Q: How can a small helical binder grip a surface where hydrophobic side chains lie among arginines and other polar groups, which are costly to pull out of water? The site belongs to a bacterial DUF3263 domain-containing protein.

Target: MPLSERDLAILAFEAEWRRHAGAKEEAIRADLGMSPARYYQLLGRLIDTAEAQAHDPMLVKRLRRLHDERARARSDSAAGGRSL

Starting 94-residue minibinder: PSERERALLEYIRALEEFDEIERSEEYAELRRLLREVRRVAERIARNGDFSERSLRELKRALDEAWRYVERALGGGSFGQFLDYMERVFERIAA

Predicted starting complex, target first:
Amino acid sequence: MPLSERDLAILAFEAEWRRHAGAKEEAIRADLGMSPARYYQLLGRLIDTAEAQAHDPMLVKRLRRLHDERARARSDSAAGGRSL
Amino acid sequence: PSERERALLEYIRALEEFDEIERSEEYAELRRLLREVRRVAERIARNGDFSERSLRELKRALDEAWRYVERALGGGSFGQFLDYMERVFERIAA
């Protein structure tokens, strides 16, 4: 399925966002007219699509790498803090 | 309402939105896990029970969803959503 205008806006916003998360969530509401929960839910679905991968492969790769880094950090914390 | 009560309402609304629009069979297990998070969050809201025990129960339910995403869905799928939920949880627990 081709990317919708909403899909393109989400990908463009994510690609350009550089500030901390609190300001991002306010901007999501103001600029995209959606809740942060819906934005992140749609983004999660979108980066799994072949269409998003084809549109901005570096963004999709970056988001997957950041997830892996956060997952490791969470695992280390859950397993007893900073023992490693 | 207090800040923790507002944060809990935001948390519940986020879970409601997920459940309303995420219908794909490939995400059925994530939906099940997030419905459990929602049930716990709604019980806390109904009872006004922000005890350490209740908050630990909510945290454990969210951690189950995290483990599933990491183990089964691979890559960055929904990690941004769960990070957002973690930030809201910190406001509930503060």

A: It has to balance burial against polar pairing. Every structure and outcome here is a prediction, untested by experiment. Each trial makes substitutions in the parent, the best binder so far, and is judged against it.

Q: What does A14K/Y84R do? A14 grazes target A37, and Y84 rests on target E25, P36, A37 and Y40.

A: It is strongly disfavored by the calculation, and no reliable pose emerges. Losing the ring from a largely nonpolar patch may be responsible, though K14 could contribute.

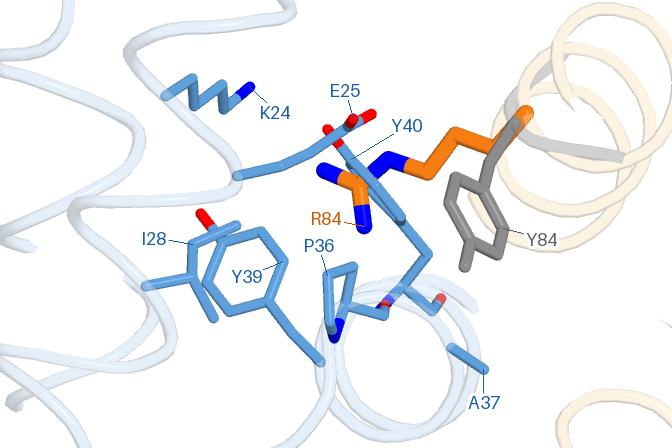
Y84R is laid onto the parent's pose near target E25, P36, A37 and Y40, with the old side chain gray, the new orange and the target's residues blue. The close-ups each come from a single predicted structure, whose polar contacts are dashed; the description keeps to bonds found in a majority of the models.

Q: And G75W/Q80S/Y84L? Besides the Y84 patch, this involves G75, brushing target R64 and H67, and Q80, against target Y40 and L43.

A: The set is predicted to be deleterious. The binder cannot be placed confidently, so lost packing from the smaller residues at 80 and 84 is only a guess.

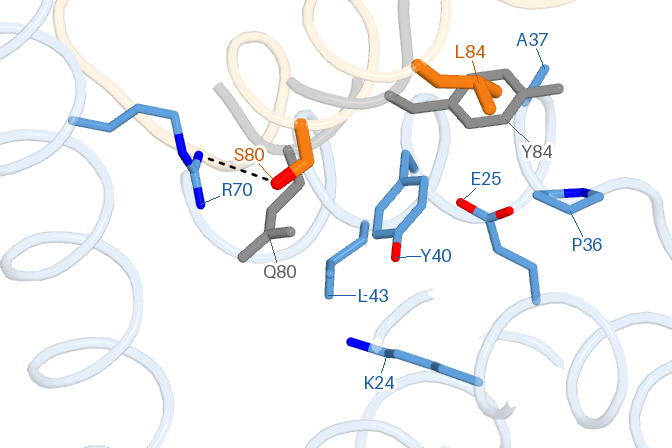
Y84L and Q80S appear with target P36, A37, Y40 and L43.

Q: What about Y27R/E86K? Y27 lies against target R45, and E86 forms a salt bridge with target R74.

A: The calculation disfavors it. The pose is uncertain, but both substitutions put positive charge where the parent meets an arginine, suggesting repulsion.

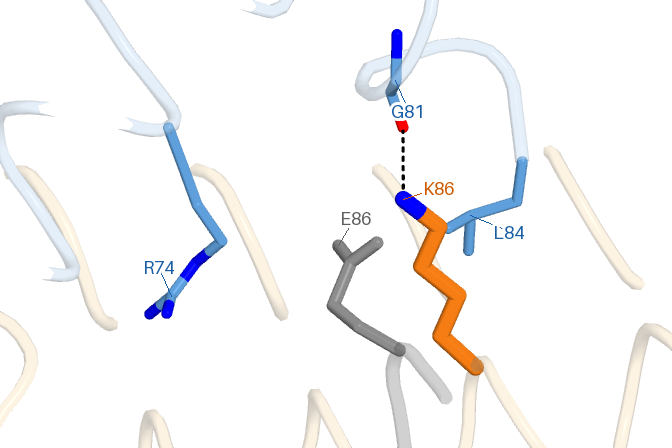
E86K is shown with target R74.

Q: How does A14S/G76A/F78Y fare? A14 skims target A37, G76 skims target I47, R64 and H67, and F78 covers target Q41 and R45.

A: It is predicted to be neutral, so the parent stays. Y78 keeps the same partners, and S14 gains a backbone hydrogen bond with target Q41, with no evident net benefit.

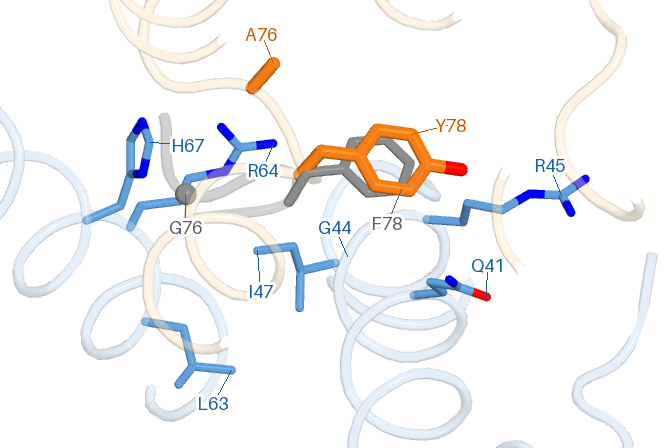
F78Y and G76A appear with target Q41, R45 and H67.

Q: Take E22R/F81L/E86Y. E22 and E86 pair with target R45 and R74 respectively, and F81 sits on target A37 and Y40.

A: This is disfavored by the calculation, with no dependable pose. Removing the salt bridges is a plausible cause, inseparable here from losing the F81 ring.

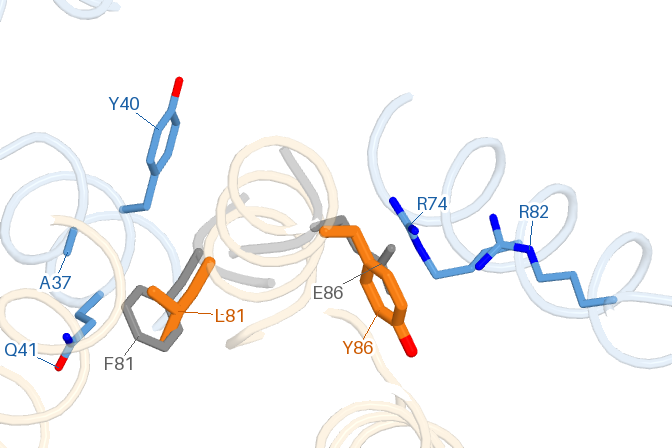
F81L and E86Y are drawn with target A37, Y40 and R74.

Q: What of E17Q/E22R/E70D? E17 hydrogen-bonds to target S35, E22 pairs with target R45, and E70 touches target A71.

A: The predicted effect is deleterious, and the placement again unclear. The recurrence of E22R hints that reversing this charge is costly, though it is never tested alone.

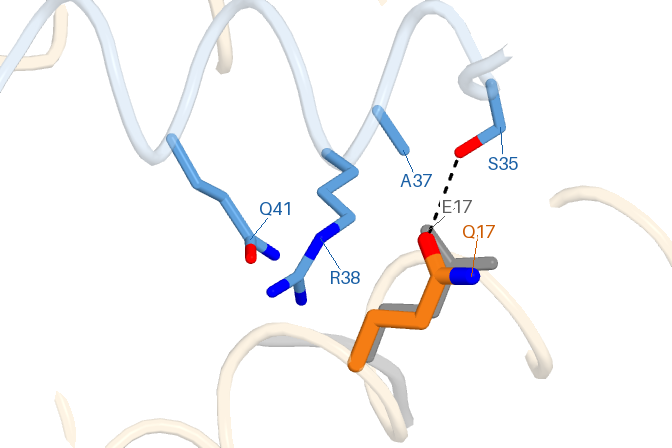
E17Q is shown near target S35, A37 and R38.

Q: And S77G/Q80L? S77 hydrogen-bonds to target D48, while Q80 leans on target Y40 and L43.

A: The pair is favored by the calculation and becomes the parent. L80 packs against target L43 and G44, and the G77 backbone hydrogen-bonds to target D48 and the R45 backbone. Leucine probably suits this nonpolar patch, and glycine may let the loop settle, but their contributions cannot be separated.

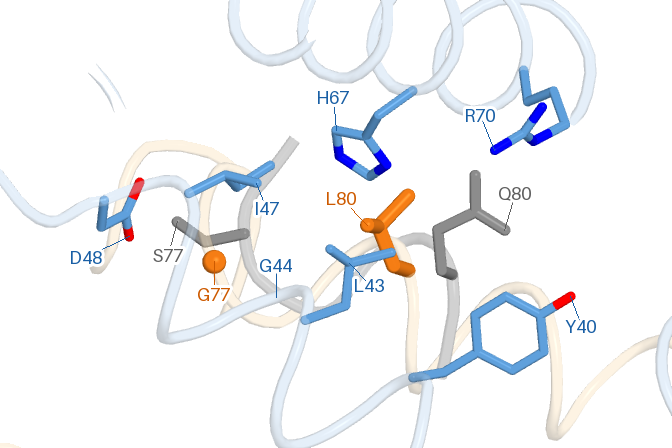
Q80L and S77G appear with target L43, G44 and D48.

Q: What does E17V/L80Y do, with E17 bonded to target S35 and L80 on target L43 and G44?

A: It is predicted to be strongly deleterious. V17 meets target R38, while Y80 reaches target Y40, I47 and H67 and hydrogen-bonds to the L63 backbone. The ring may be too bulky, or the loss of E17 may matter.

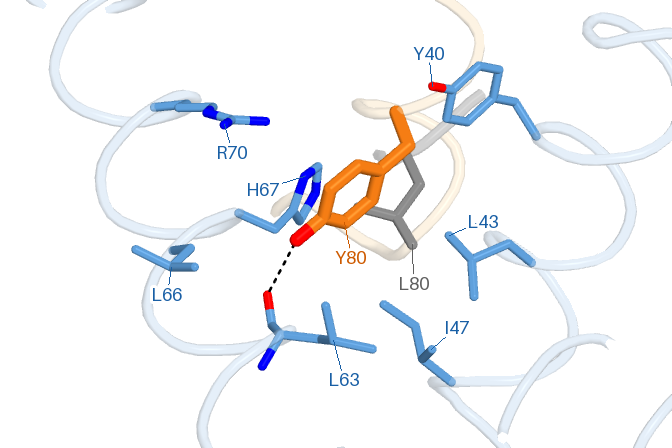
L80Y is drawn among target Y40, I47, L63 and H67.

Q: And E70Q/L80F, changing the same leucine and a glutamate that now only grazes target A71?

A: The calculation disfavors it. Q70 rests on target A71, and F80 spreads across target Y40, L43, I47, L63 and H67. Both aromatics at 80 give up the packing on target G44, so fit may matter more than reach.

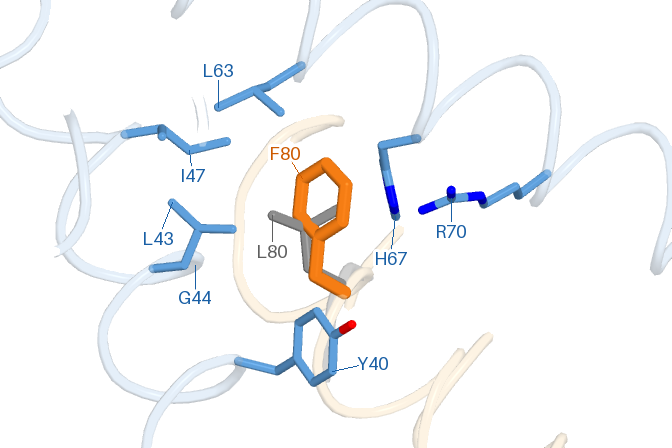
L80F appears among target Y40, L43, G44 and I47.

Q: How about F18I/G76N? F18 lies on target Q41, and G76 lightly touches target D48 and H67.

A: It is predicted to be beneficial and is carried forward. I18 still meets target Q41, and N76 has no stable partner, so local contacts do not explain the gain. Elsewhere, G77 loses its bond to target R45, but binder D83 hydrogen-bonds to target H67 and binder E90 pairs with target R70, suggesting an indirect benefit.

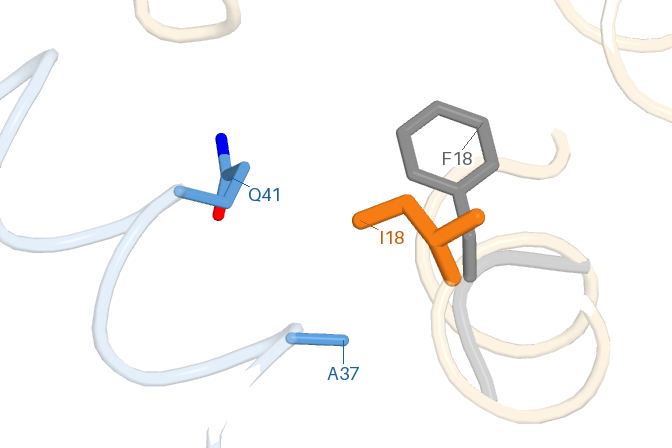
F18I is shown by target A37 and Q41, with the old binder laid onto the new pose.

Q: What happens with E17W/R87V? E17 now just brushes target S35 and A37, and R87 hydrogen-bonds to target Y40.

A: The calculation strongly disfavors it. W17 covers target A37, R38 and Q41, while V87 only grazes target R70. Binder I18 loses target Q41, and binder E22 loses its bridge to target R45, so the tryptophan may displace useful neighbours.

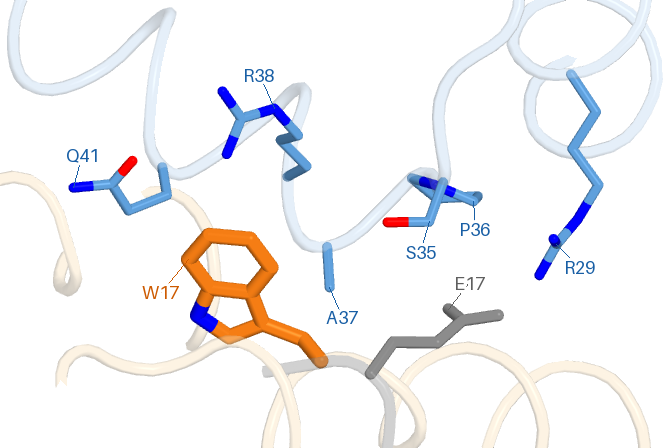
E17W appears with target A37, R38 and Q41.

Q: And R13E/G79A/E90D? R13 sits near the like-charged target R29, G79 skims target H67, and E90 bridges to target R70.

A: The combination is predicted to be deleterious. Neither E13 nor D90 holds a steady contact, and A79 presses on target H67, which loses its bond to binder D83. Aspartate may be too short for the bridge, and the added methyl may intrude.

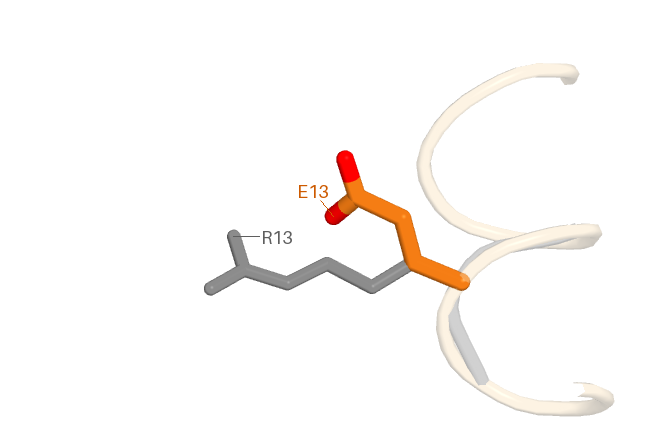
R13E is shown with the old binder laid onto the new pose and no target residue near enough to draw.

Q: What about E17N/Y84E? E17 grazes target S35 and A37, and Y84 lies on target E25, P36 and Y40.

A: It is strongly disfavored by the calculation. N17 keeps the same light contacts, but E84 leaves the patch for target A21 and the pose shifts. Every variant replacing Y84 falls behind, suggesting that the ring anchors the binder, although each carries other substitutions.

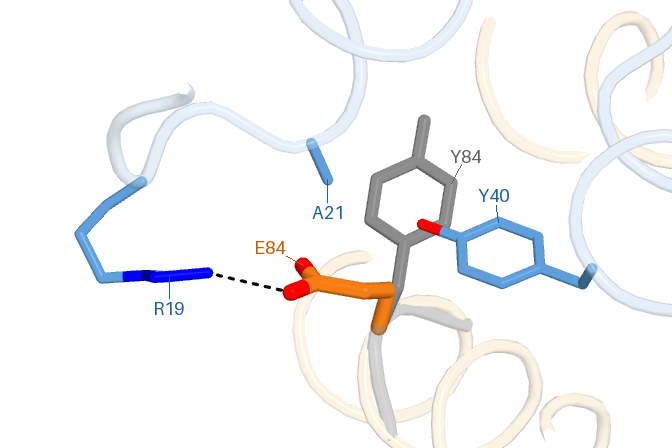
Y84E appears with target R19, A21 and Y40, the old binder overlaid on the new pose.

Q: How does G77Y/F78Q fare? In this loop, G77 brushes target Q41, G44 and R45, and F78 rests on target Q41.

A: The predicted effect is deleterious. Y77 contacts target G44, I47, D48, R64 and H67, while Q78 barely reaches the target. Binder D83 and E90 lose their bonds to target H67 and R70, which may outweigh the new packing.

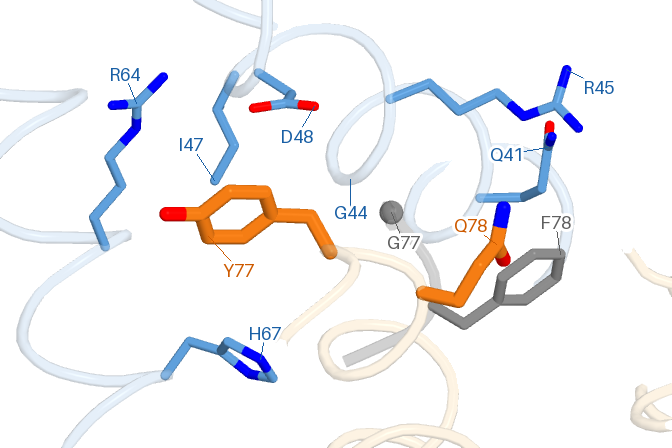
G77Y and F78Q appear with target Q41, D48 and R64, the old binder overlaid on the new pose.

Q: And E17T/F78Y, with E17 skimming target S35 and A37 and F78 on target Q41?

A: The calculation disfavors it. T17 hydrogen-bonds to target Q41 and Y78 covers target Q41 and R45, but binder L80 leaves target G44 and binder D83 loses its bond to target H67. F78Y appears in an earlier neutral set, so suspicion leans toward E17T.

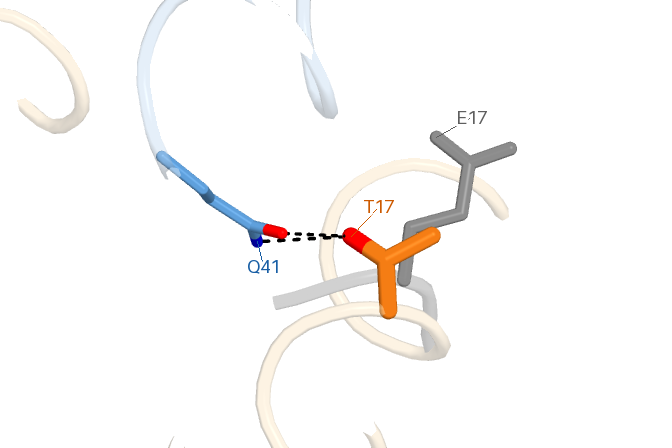
E17T is drawn with target Q41, the old binder laid onto the new pose.

Q: What does I21A/D63F/W66I do? I21 lies against target R38, D63 grazes target R74, and W66 spans target H67 and R74.

A: It is predicted to be beneficial and becomes the parent. F63 and I66 both pack against target R74, A21 only brushes target R38, and binder D83 gains packing on target H67. An arginine's flat head and aliphatic stem can accept nonpolar partners, which may explain the gain, though no substitution is isolated.

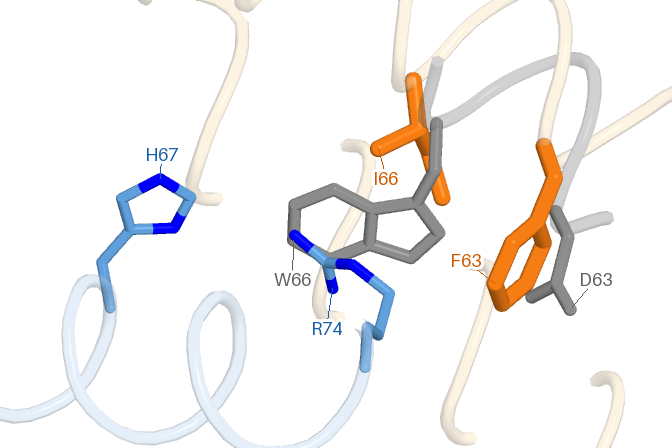
W66I and D63F are shown with target H67 and R74.

Q: Which design is best overall?

A: The one carrying F18I/I21A/D63F/W66I/G76N/S77G/Q80L, which the calculation strongly favors over the start and models with a confident interface.

Its sequence: PSERERALLEYIRALEEIDEAERSEEYAELRRLLREVRRVAERIARNGDFSERSLRELKRALFEAIRYVERALGGNGFGLFLDYMERVFERIAA

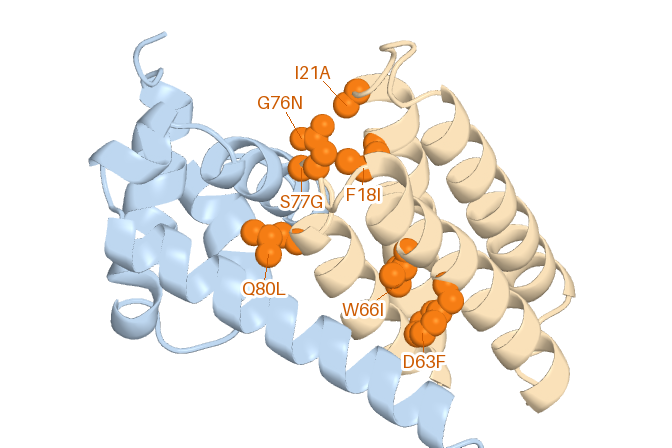
The whole final complex shows the target in pale blue and the binder in pale orange, with side chains that differ from the start as orange spheres.

Q: What does this target want from a binder?

A: The predictions favor a nonpolar centre: leucine at 80 against target Y40, L43, G44 and I47, with the rings of binder F81 and Y84 around target A37. Nearby, they favor isoleucine at 18 on target Q41 and glycine at 77, whose backbone bonds to target D48.

Around that centre, they favor acids facing arginines: binder E22 for target R38 and R45, and binder D83, E86 and E90 for the target R70 and R74 region. Binder F63 and I66 add nonpolar packing on target R74.

They argue against reversing the charge at binder 22 or 86, replacing binder E17 or Y84, and putting aromatics at 77 or 80, even when contacts are gained. Since all substitutions come in groups, each single-position preference remains an inference.